# Mutating a nanobody against a family 9 glycosyltransferase

The target is a glycosyltransferase family 9 protein from Enterobacterales, possibly a single domain of it.

Target sequence: RPEHCQDYVEQIYHMASGIIDKLLYLPFDIAKINHTDVNIDMGNQLYWEDFDSIEMHDFFLTNLGINPQSINDNIKNNSWLLNTDVPDFDLGEYILFCPNASTKIRSIPSRFHVEIVEELSREFGVKVLGFNDVDHPNFLNISNISRDTLSFAGIIKHACFLYTCDSSALHLGAGFNIPTRCIFTTVKPELRSLYYTKCESIYIGNNHTEGVHCSEDDYMLEVLNKEFEEFYAYV

Starting nanobody, numbered sequentially along the chain: QVQLVESGGGLVQAEGSLRLSCLVSGDSDDSDILGWYRQAPGKQREFVARIIDEDNIKYADSVRGRFTISKDNSKKTLYLQMGSLQPEDTAVYYCRLINLQAYWGQGTQVTVSS

Structure prediction before any mutation:
Amino acid sequence: RPEHCQDYVEQIYHMASGIIDKLLYLPFDIAKINHTDVNIDMGNQLYWEDFDSIEMHDFFLTNLGINPQSINDNIKNNSWLLNTDVPDFDLGEYILFCPNASTKIRSIPSRFHVEIVEELSREFGVKVLGFNDVDHPNFLNISNISRDTLSFAGIIKHACFLYTCDSSALHLGAGFNIPTRCIFTTVKPELRSLYYTKCESIYIGNNHTEGVHCSEDDYMLEVLNKEFEEFYAYV
Amino acid sequence: QVQLVESGGGLVQAEGSLRLSCLVSGDSDDSDILGWYRQAPGKQREFVARIIDEDNIKYADSVRGRFTISKDNSKKTLYLQMGSLQPEDTAVYYCRLINLQAYWGQGTQVTVSS
């Protein structure tokens, strides 16, 4: 399952390594909460007042009790991932295409996937791998080898280019320093990718989609489709 | 802009060796992804090798163990040491750099005679 990559919240916890005694993922057994000096609930970050107004790394650092200015901007790129032992599936040279987020409003609509794979094929001359079905001769679905979060991270680490959206793939790509193009639809890029120096971010959103992180509403999805149609009409 | 200029191609006997060089000029970064591709007459361009750093190197199966990719960041130069050359290695060899765009060199001809 391609969405089983590690949560970018876990990536932030790793920047604060040495002060976190235990990292618990939801759902968890309440009876296993151990005795710690401080317990911080990061599971409700979408409802915190400043979540939509502060760059993501700075926001989470602040909520861990760390002054964001005390952390060098050049390590707000998840580079701790370089110390993680991830598998290498030896897939040759490839671009990784990850157009889906956990919600449709943050995802690249499927009707545009073929056009994007064609663009990547022309620009790079390299095969395109992904975890979805795209009807293009240069595309291969490799869902069969992405069995867990470490597998997904390894596939990202060994890509030569990543094309994605506002998803965990973006943050994993930044940590492995992979050249990335990222489409944003509900969040201005500076709130997510400000510190990612190898990321080209493209905003395809408007006043209606901005701040709408979790909508599956057909009207909002149609608004999104029209923005993508207009964007590709001019390319 | 980035420019890539290959050199070191030529005619060589089977089982011989060659070293290709690719000079990178312009706005490049030591973390950019450098690589070699090749194209034999009548065939599609194919991957040969790529390097990000000493811990992240990939080879095509057809050249693994015979070719060595390396780079010198101070000279902005990518290398391909080719050993145990065979006639099927005959191709135009292209240097390639990926950052947010893909850049290709003009190619250098390698011909392996039997």

All structures and binding outcomes here are predicted by computation, not measured.

## Around the target's Cys160 and Glu93

The first step is I33F in CDR1, where the nanobody's Ile33 rests against the target's Cys160 and Pro179. Predicted affinity decreases sharply. The variant has no reliable binding pose, perhaps because an aromatic ring needs more room than this patch offers.

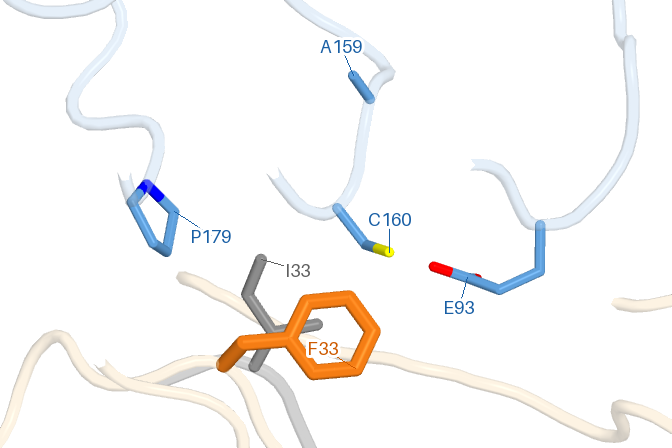
I33F near the target's Glu93, Cys160 and Pro179, with the old side chain gray, the new one orange and target residues blue. The close-ups each come from a single predicted structure, whose polar contacts are dashed; only those that persist from model to model count as bonds in the text.

Next come R50E and L100D together. Arg50, in CDR2, leans on the target's Glu93 and hydrogen-bonds to its His158 backbone. Leu100, in CDR3, lies against the target's Cys199 and Glu200 and makes a backbone hydrogen bond to its Arg181. The pair is expected to hurt badly. No dependable pose emerges, and since each mutation puts an acid beside a target glutamate, either could cause repulsion.

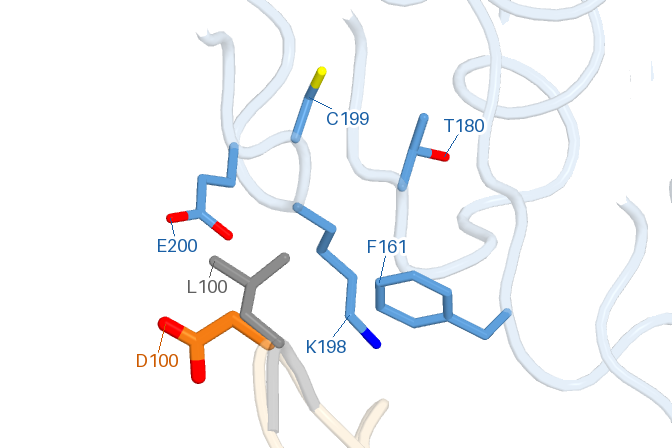
L100D, laid onto the earlier pose, near the target's Lys198, Cys199 and Glu200.

## Along CDR3

N99S shortens a CDR3 residue that only grazes the target's Phe161 and Pro179. It comes out behind in the prediction. Serine grazes the same residues, so the contacts do not explain the loss.

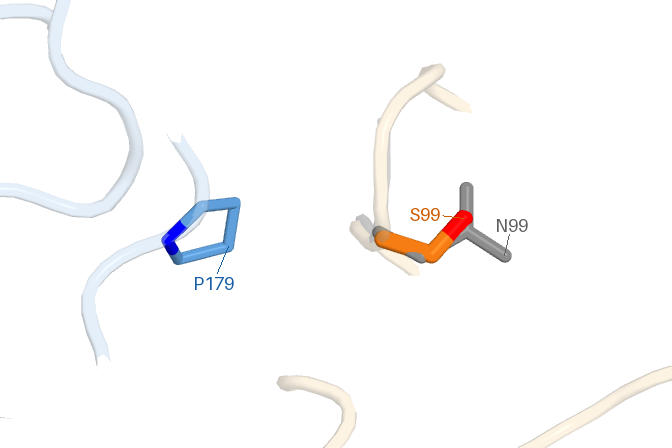
N99S beside the target's Pro179.

A102W replaces the CDR3 methyl group that sits on the target's Phe124. This is predicted to destabilize the complex severely. The model cannot place the variant with confidence, suggesting too little space for tryptophan.

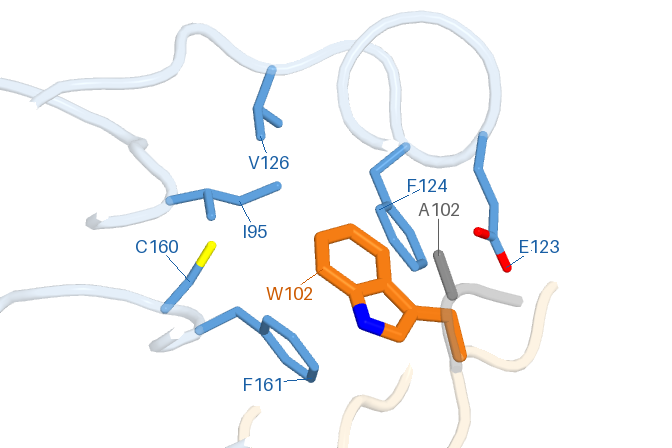
A102W near the target's Glu123, Phe124 and Val126.

N99Y and L100R then change both the lightly touching asparagine and the leucine on the target's Cys199 and Glu200. Predicted affinity decreases steeply, and the pose becomes uncertain. Two bulkier side chains may crowd the loop, but this step cannot separate their effects.

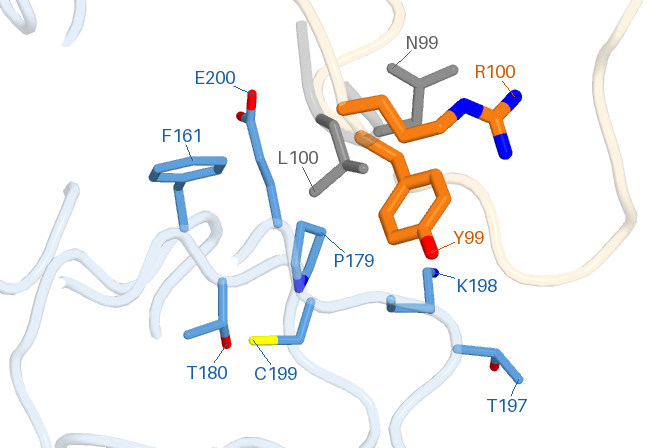
N99Y and L100R, laid onto the earlier pose, near the target's Pro179, Lys198 and Glu200.

## Near the target's Lys198

In CDR1, Ser31 hydrogen-bonds to the target's Lys198 through both backbone and side chain. S31A removes its hydroxyl and is expected to hurt. There is no trustworthy pose to inspect, but losing the side-chain bond is a plausible cause.

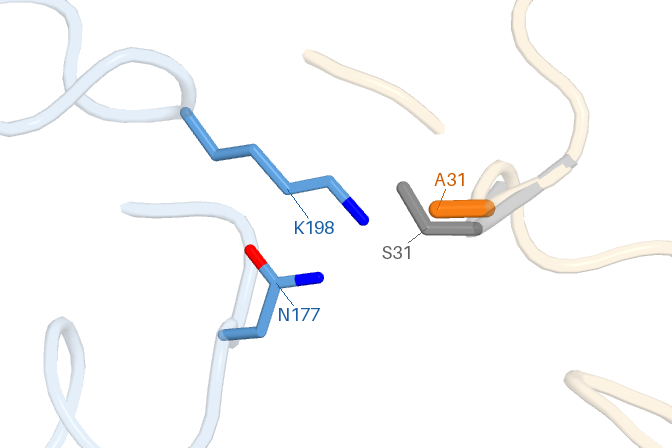
S31A near the target's Asn177 and Lys198.

S31D changes the same serine, this time alongside Q101R in CDR3, where glutamine brushes the target's Glu123 and Phe124. The pair comes out ahead in the prediction and becomes the best design so far, so both mutations carry forward.

Asp31 keeps the backbone bond to the target's Lys198, packs against it, forms a salt bridge with it and hydrogen-bonds to the target's Asn177. Arg101 makes a salt bridge with the target's Glu200, though it also approaches the like-charged Arg181. Complementary charges probably explain the gain, but neither mutation can be credited alone.

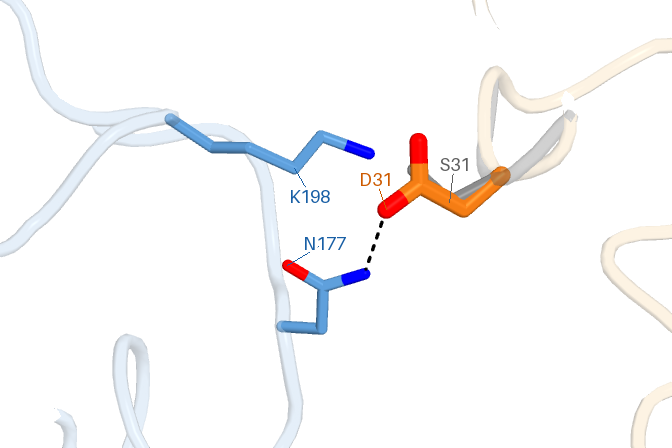
S31D with the target's Asn177 and Lys198.

I52L swaps a CDR2 isoleucine that has no lasting contact with the target. The variant falls far behind in the prediction, without a settled pose. Target contacts offer no explanation, although isoleucine might support the loop's shape.

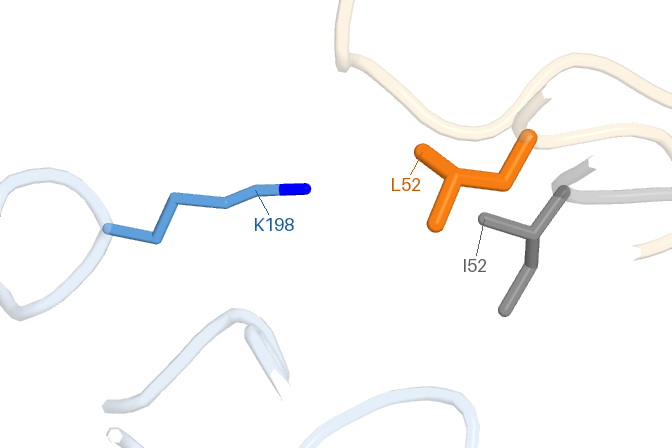
I52L, with the target's Lys198.

D32T alters a CDR1 aspartate that only skims the target's Lys198. It is predicted to destabilize the complex strongly, and no clear pose remains. The negative charge may matter near that lysine even without close contact.

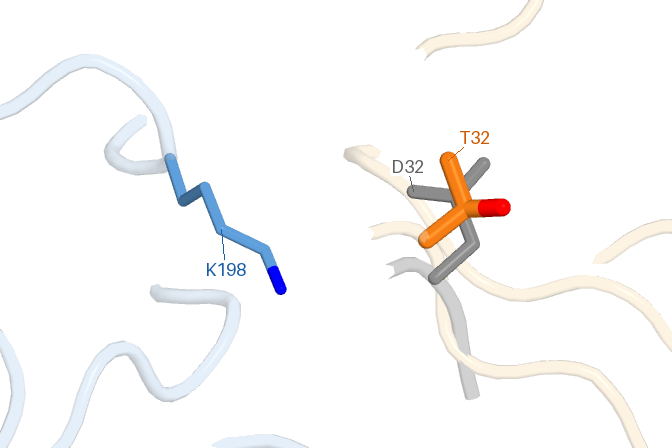
D32T near the target's Lys198.

## The target's Phe124 and Cys160 patch

The next step combines I33T and I98D. Ile33 covers the target's Cys160 and Pro179, while Ile98, in CDR3, covers its Phe124 and Cys160. Predicted affinity decreases greatly. The pose is unreliable, and polar groups probably suit this greasy surface poorly, though the two mutations cannot be judged separately.

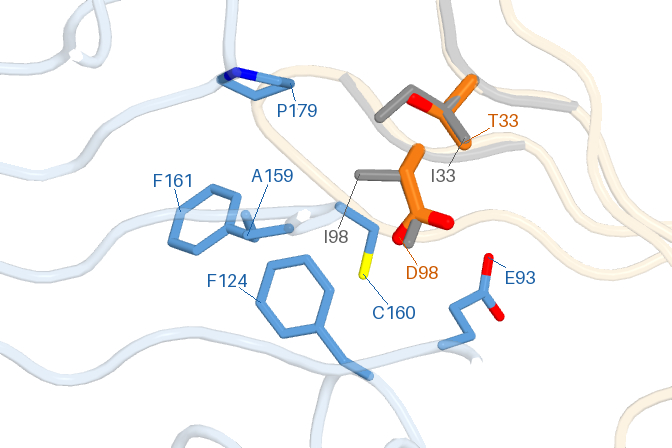
I33T and I98D, laid onto the earlier pose, near the target's Phe124, Cys160 and Pro179.

I98L changes only the branching of the side chain on the target's Phe124 and Cys160. It is expected to hurt considerably, again leaving the pose in doubt. Leucine is similarly hydrophobic, so this position seems to select for shape as well.

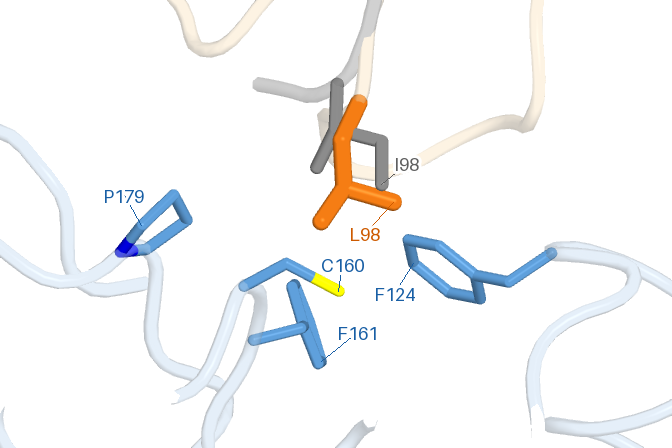
I98L, laid onto the earlier pose, near the target's Phe124, Cys160 and Pro179.

## Charged residues across the interface

D31P and R101K replace the residues that form salt bridges with the target's Lys198 and Glu200, respectively. The pair comes out far behind in the prediction and yields no convincing pose. Proline removes a charge and constrains the backbone, while lysine keeps a charge but lacks arginine's broad hydrogen-bonding tip. Either could be responsible.

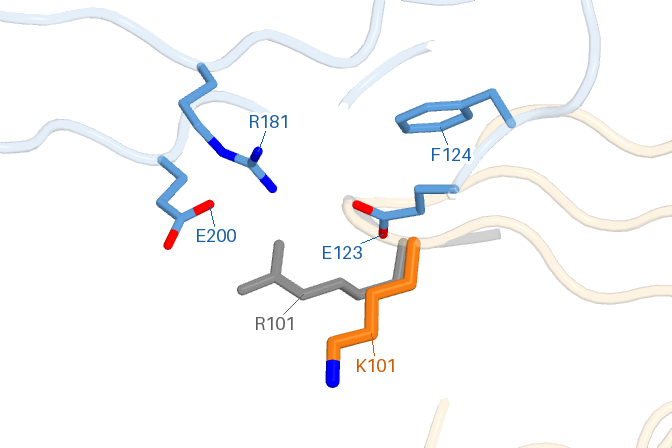
R101K near the target's Arg181 and Glu200.

K58Y arrives with L100Q. Lys58, in CDR2, forms a salt bridge with the target's Asp88 and rests on its His158, while Leu100 lies on its Cys199 and Glu200. Together they are predicted to destabilize the complex substantially.

Tyr58 loses the salt bridge and only brushes the target's His158. Gln100 keeps its backbone bond to the target's Arg181 and its Glu200 contact, but trades Cys199 for Lys198 and a hydrogen bond to the Thr197 backbone. Contacts appear elsewhere, including a salt bridge from the nanobody's Arg50 to the target's Glu93, but they apparently do not repay the losses.

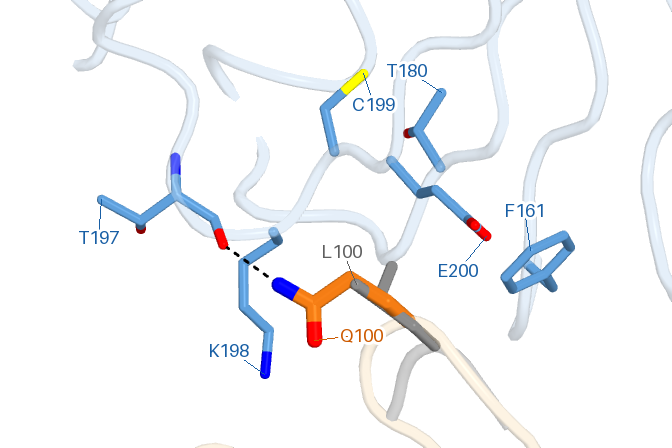
L100Q near the target's Thr197, Lys198, Cys199 and Glu200.

R50H replaces the CDR2 arginine that leans on the target's Glu93 and hydrogen-bonds to its His158 backbone. Predicted affinity increases markedly, and this becomes the best design so far.

His50 gives up the His158 bond but hydrogen-bonds directly to Glu93 while still packing against it. The nanobody's Tyr37, Phe47 and Arg96 already surround that glutamate, so a compact hydrogen-bonding ring may fit better than a second long, positive side chain.

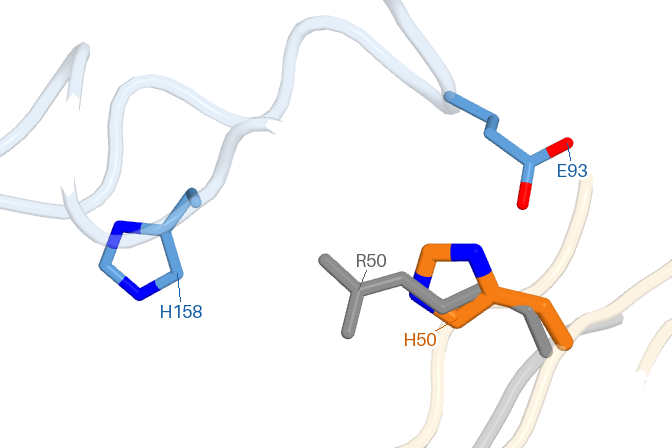
R50H with the target's Glu93 and His158.

With His50 in place, D31Y and R101L replace the aspartate bound to the target's Asn177 and Lys198 and the arginine paired with its Glu200. This is expected to hurt a great deal, and the model finds no secure pose. Neither replacement can form a salt bridge, which fits the idea that at least one of those charges matters.

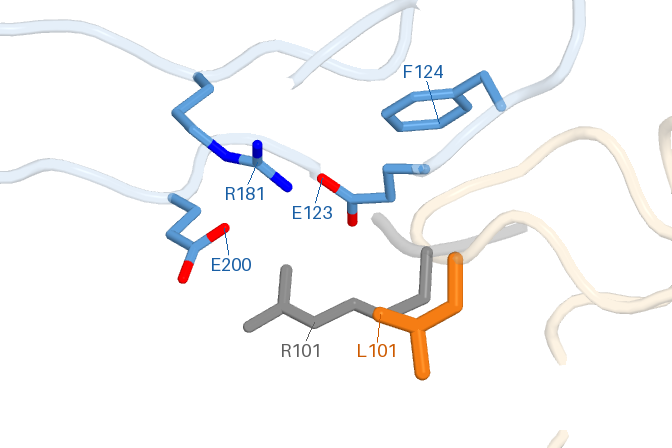
R101L, laid onto the earlier pose, near the target's Arg181 and Glu200.

## CDR3 between the target's Phe124 and Glu200

N99Y now appears alone, replacing the asparagine that skims the target's Phe161 and Pro179. It lands well behind in the prediction. Tyr99 hydrogen-bonds to the target's Thr197 backbone and rests on its Lys198, and neighboring CDR3 residues gain contacts too, so the contacts do not account for the result. Since the smaller serine also fared worse, asparagine may help set the loop's conformation.

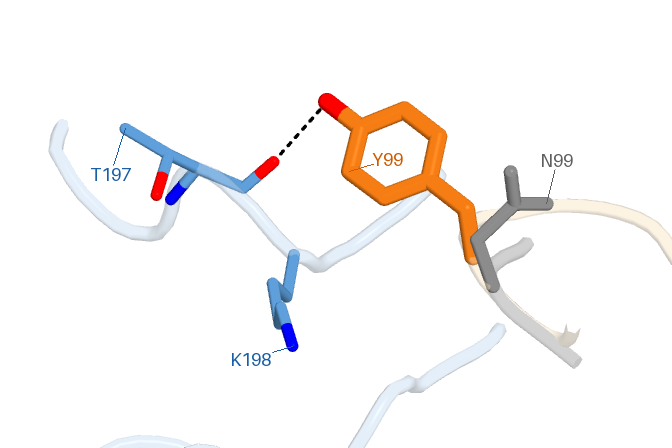
N99Y with the target's Thr197 and Lys198.

I98V and L100S trim the side chains lying on the target's Phe124 and Cys160 and on its Cys199 and Glu200. Predicted affinity decreases heavily.

Val98 keeps Phe124 but trades Cys160 for the target's Pro179. Ser100 keeps Glu200 and the backbone bond to the target's Arg181 but loses Cys199. Elsewhere, the nanobody's Asp32 gains a salt bridge with the target's Lys198, while its Arg64 loses one with the target's Asp90. Reduced hydrophobic packing is a likely cost, though neither mutation is isolated.

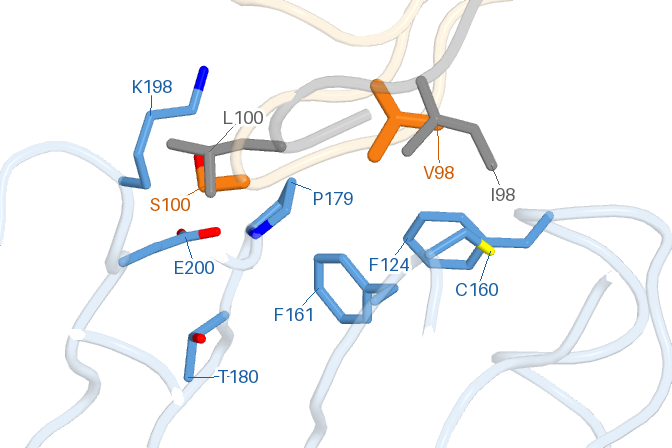
I98V and L100S near the target's Phe124, Cys160, Pro179 and Glu200.

## What this target wants from a binder

The best design overall carries S31D, R50H and Q101R. It comes out far ahead of the start in the prediction, with moderate confidence in its modelled interface.

Final sequence: QVQLVESGGGLVQAEGSLRLSCLVSGDSDDDDILGWYRQAPGKQREFVAHIIDEDNIKYADSVRGRFTISKDNSKKTLYLQMGSLQPEDTAVYYCRLINLRAYWGQGTQVTVSS

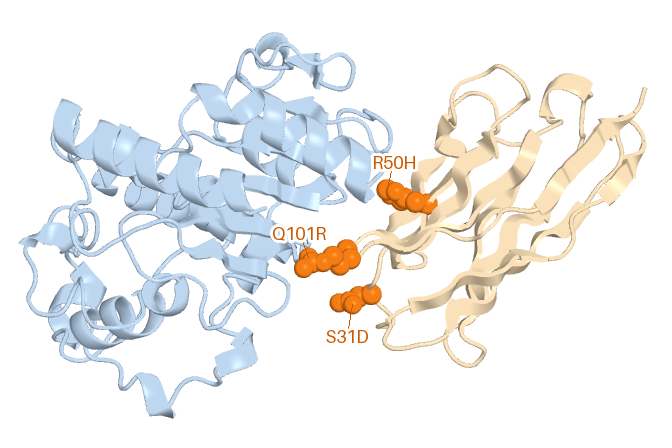
The final complex, with the target pale blue, the nanobody pale orange and the side chains that differ from the start as orange spheres.

The predictions favor closely fitted aliphatic side chains at the center: the nanobody's Ile33, Ile98 and Ala102 on the target's Phe124, Cys160 and Pro179 patch, and its Leu100 on the target's Cys199 and Glu200. At the target's Glu93, they favor a compact hydrogen-bonding histidine at position 50, alongside the nanobody's Tyr37, Phe47 and Arg96.

Around the edges, they favor complementary charges. The nanobody's Asp31 and Arg101, gained together, meet the target's Lys198 and Glu200, while its Lys58 and Arg64 meet the target's Asp88 and Asp90.

The predictions argue against aromatic bulk at nanobody positions 33, 99 and 102, against reshaping Ile98, and, less directly, against polar replacements for the central hydrophobic residues. They also favor keeping the nanobody's Asp32, Ile52 and Asn99, which make little or no target contact yet lose ground with every replacement tried.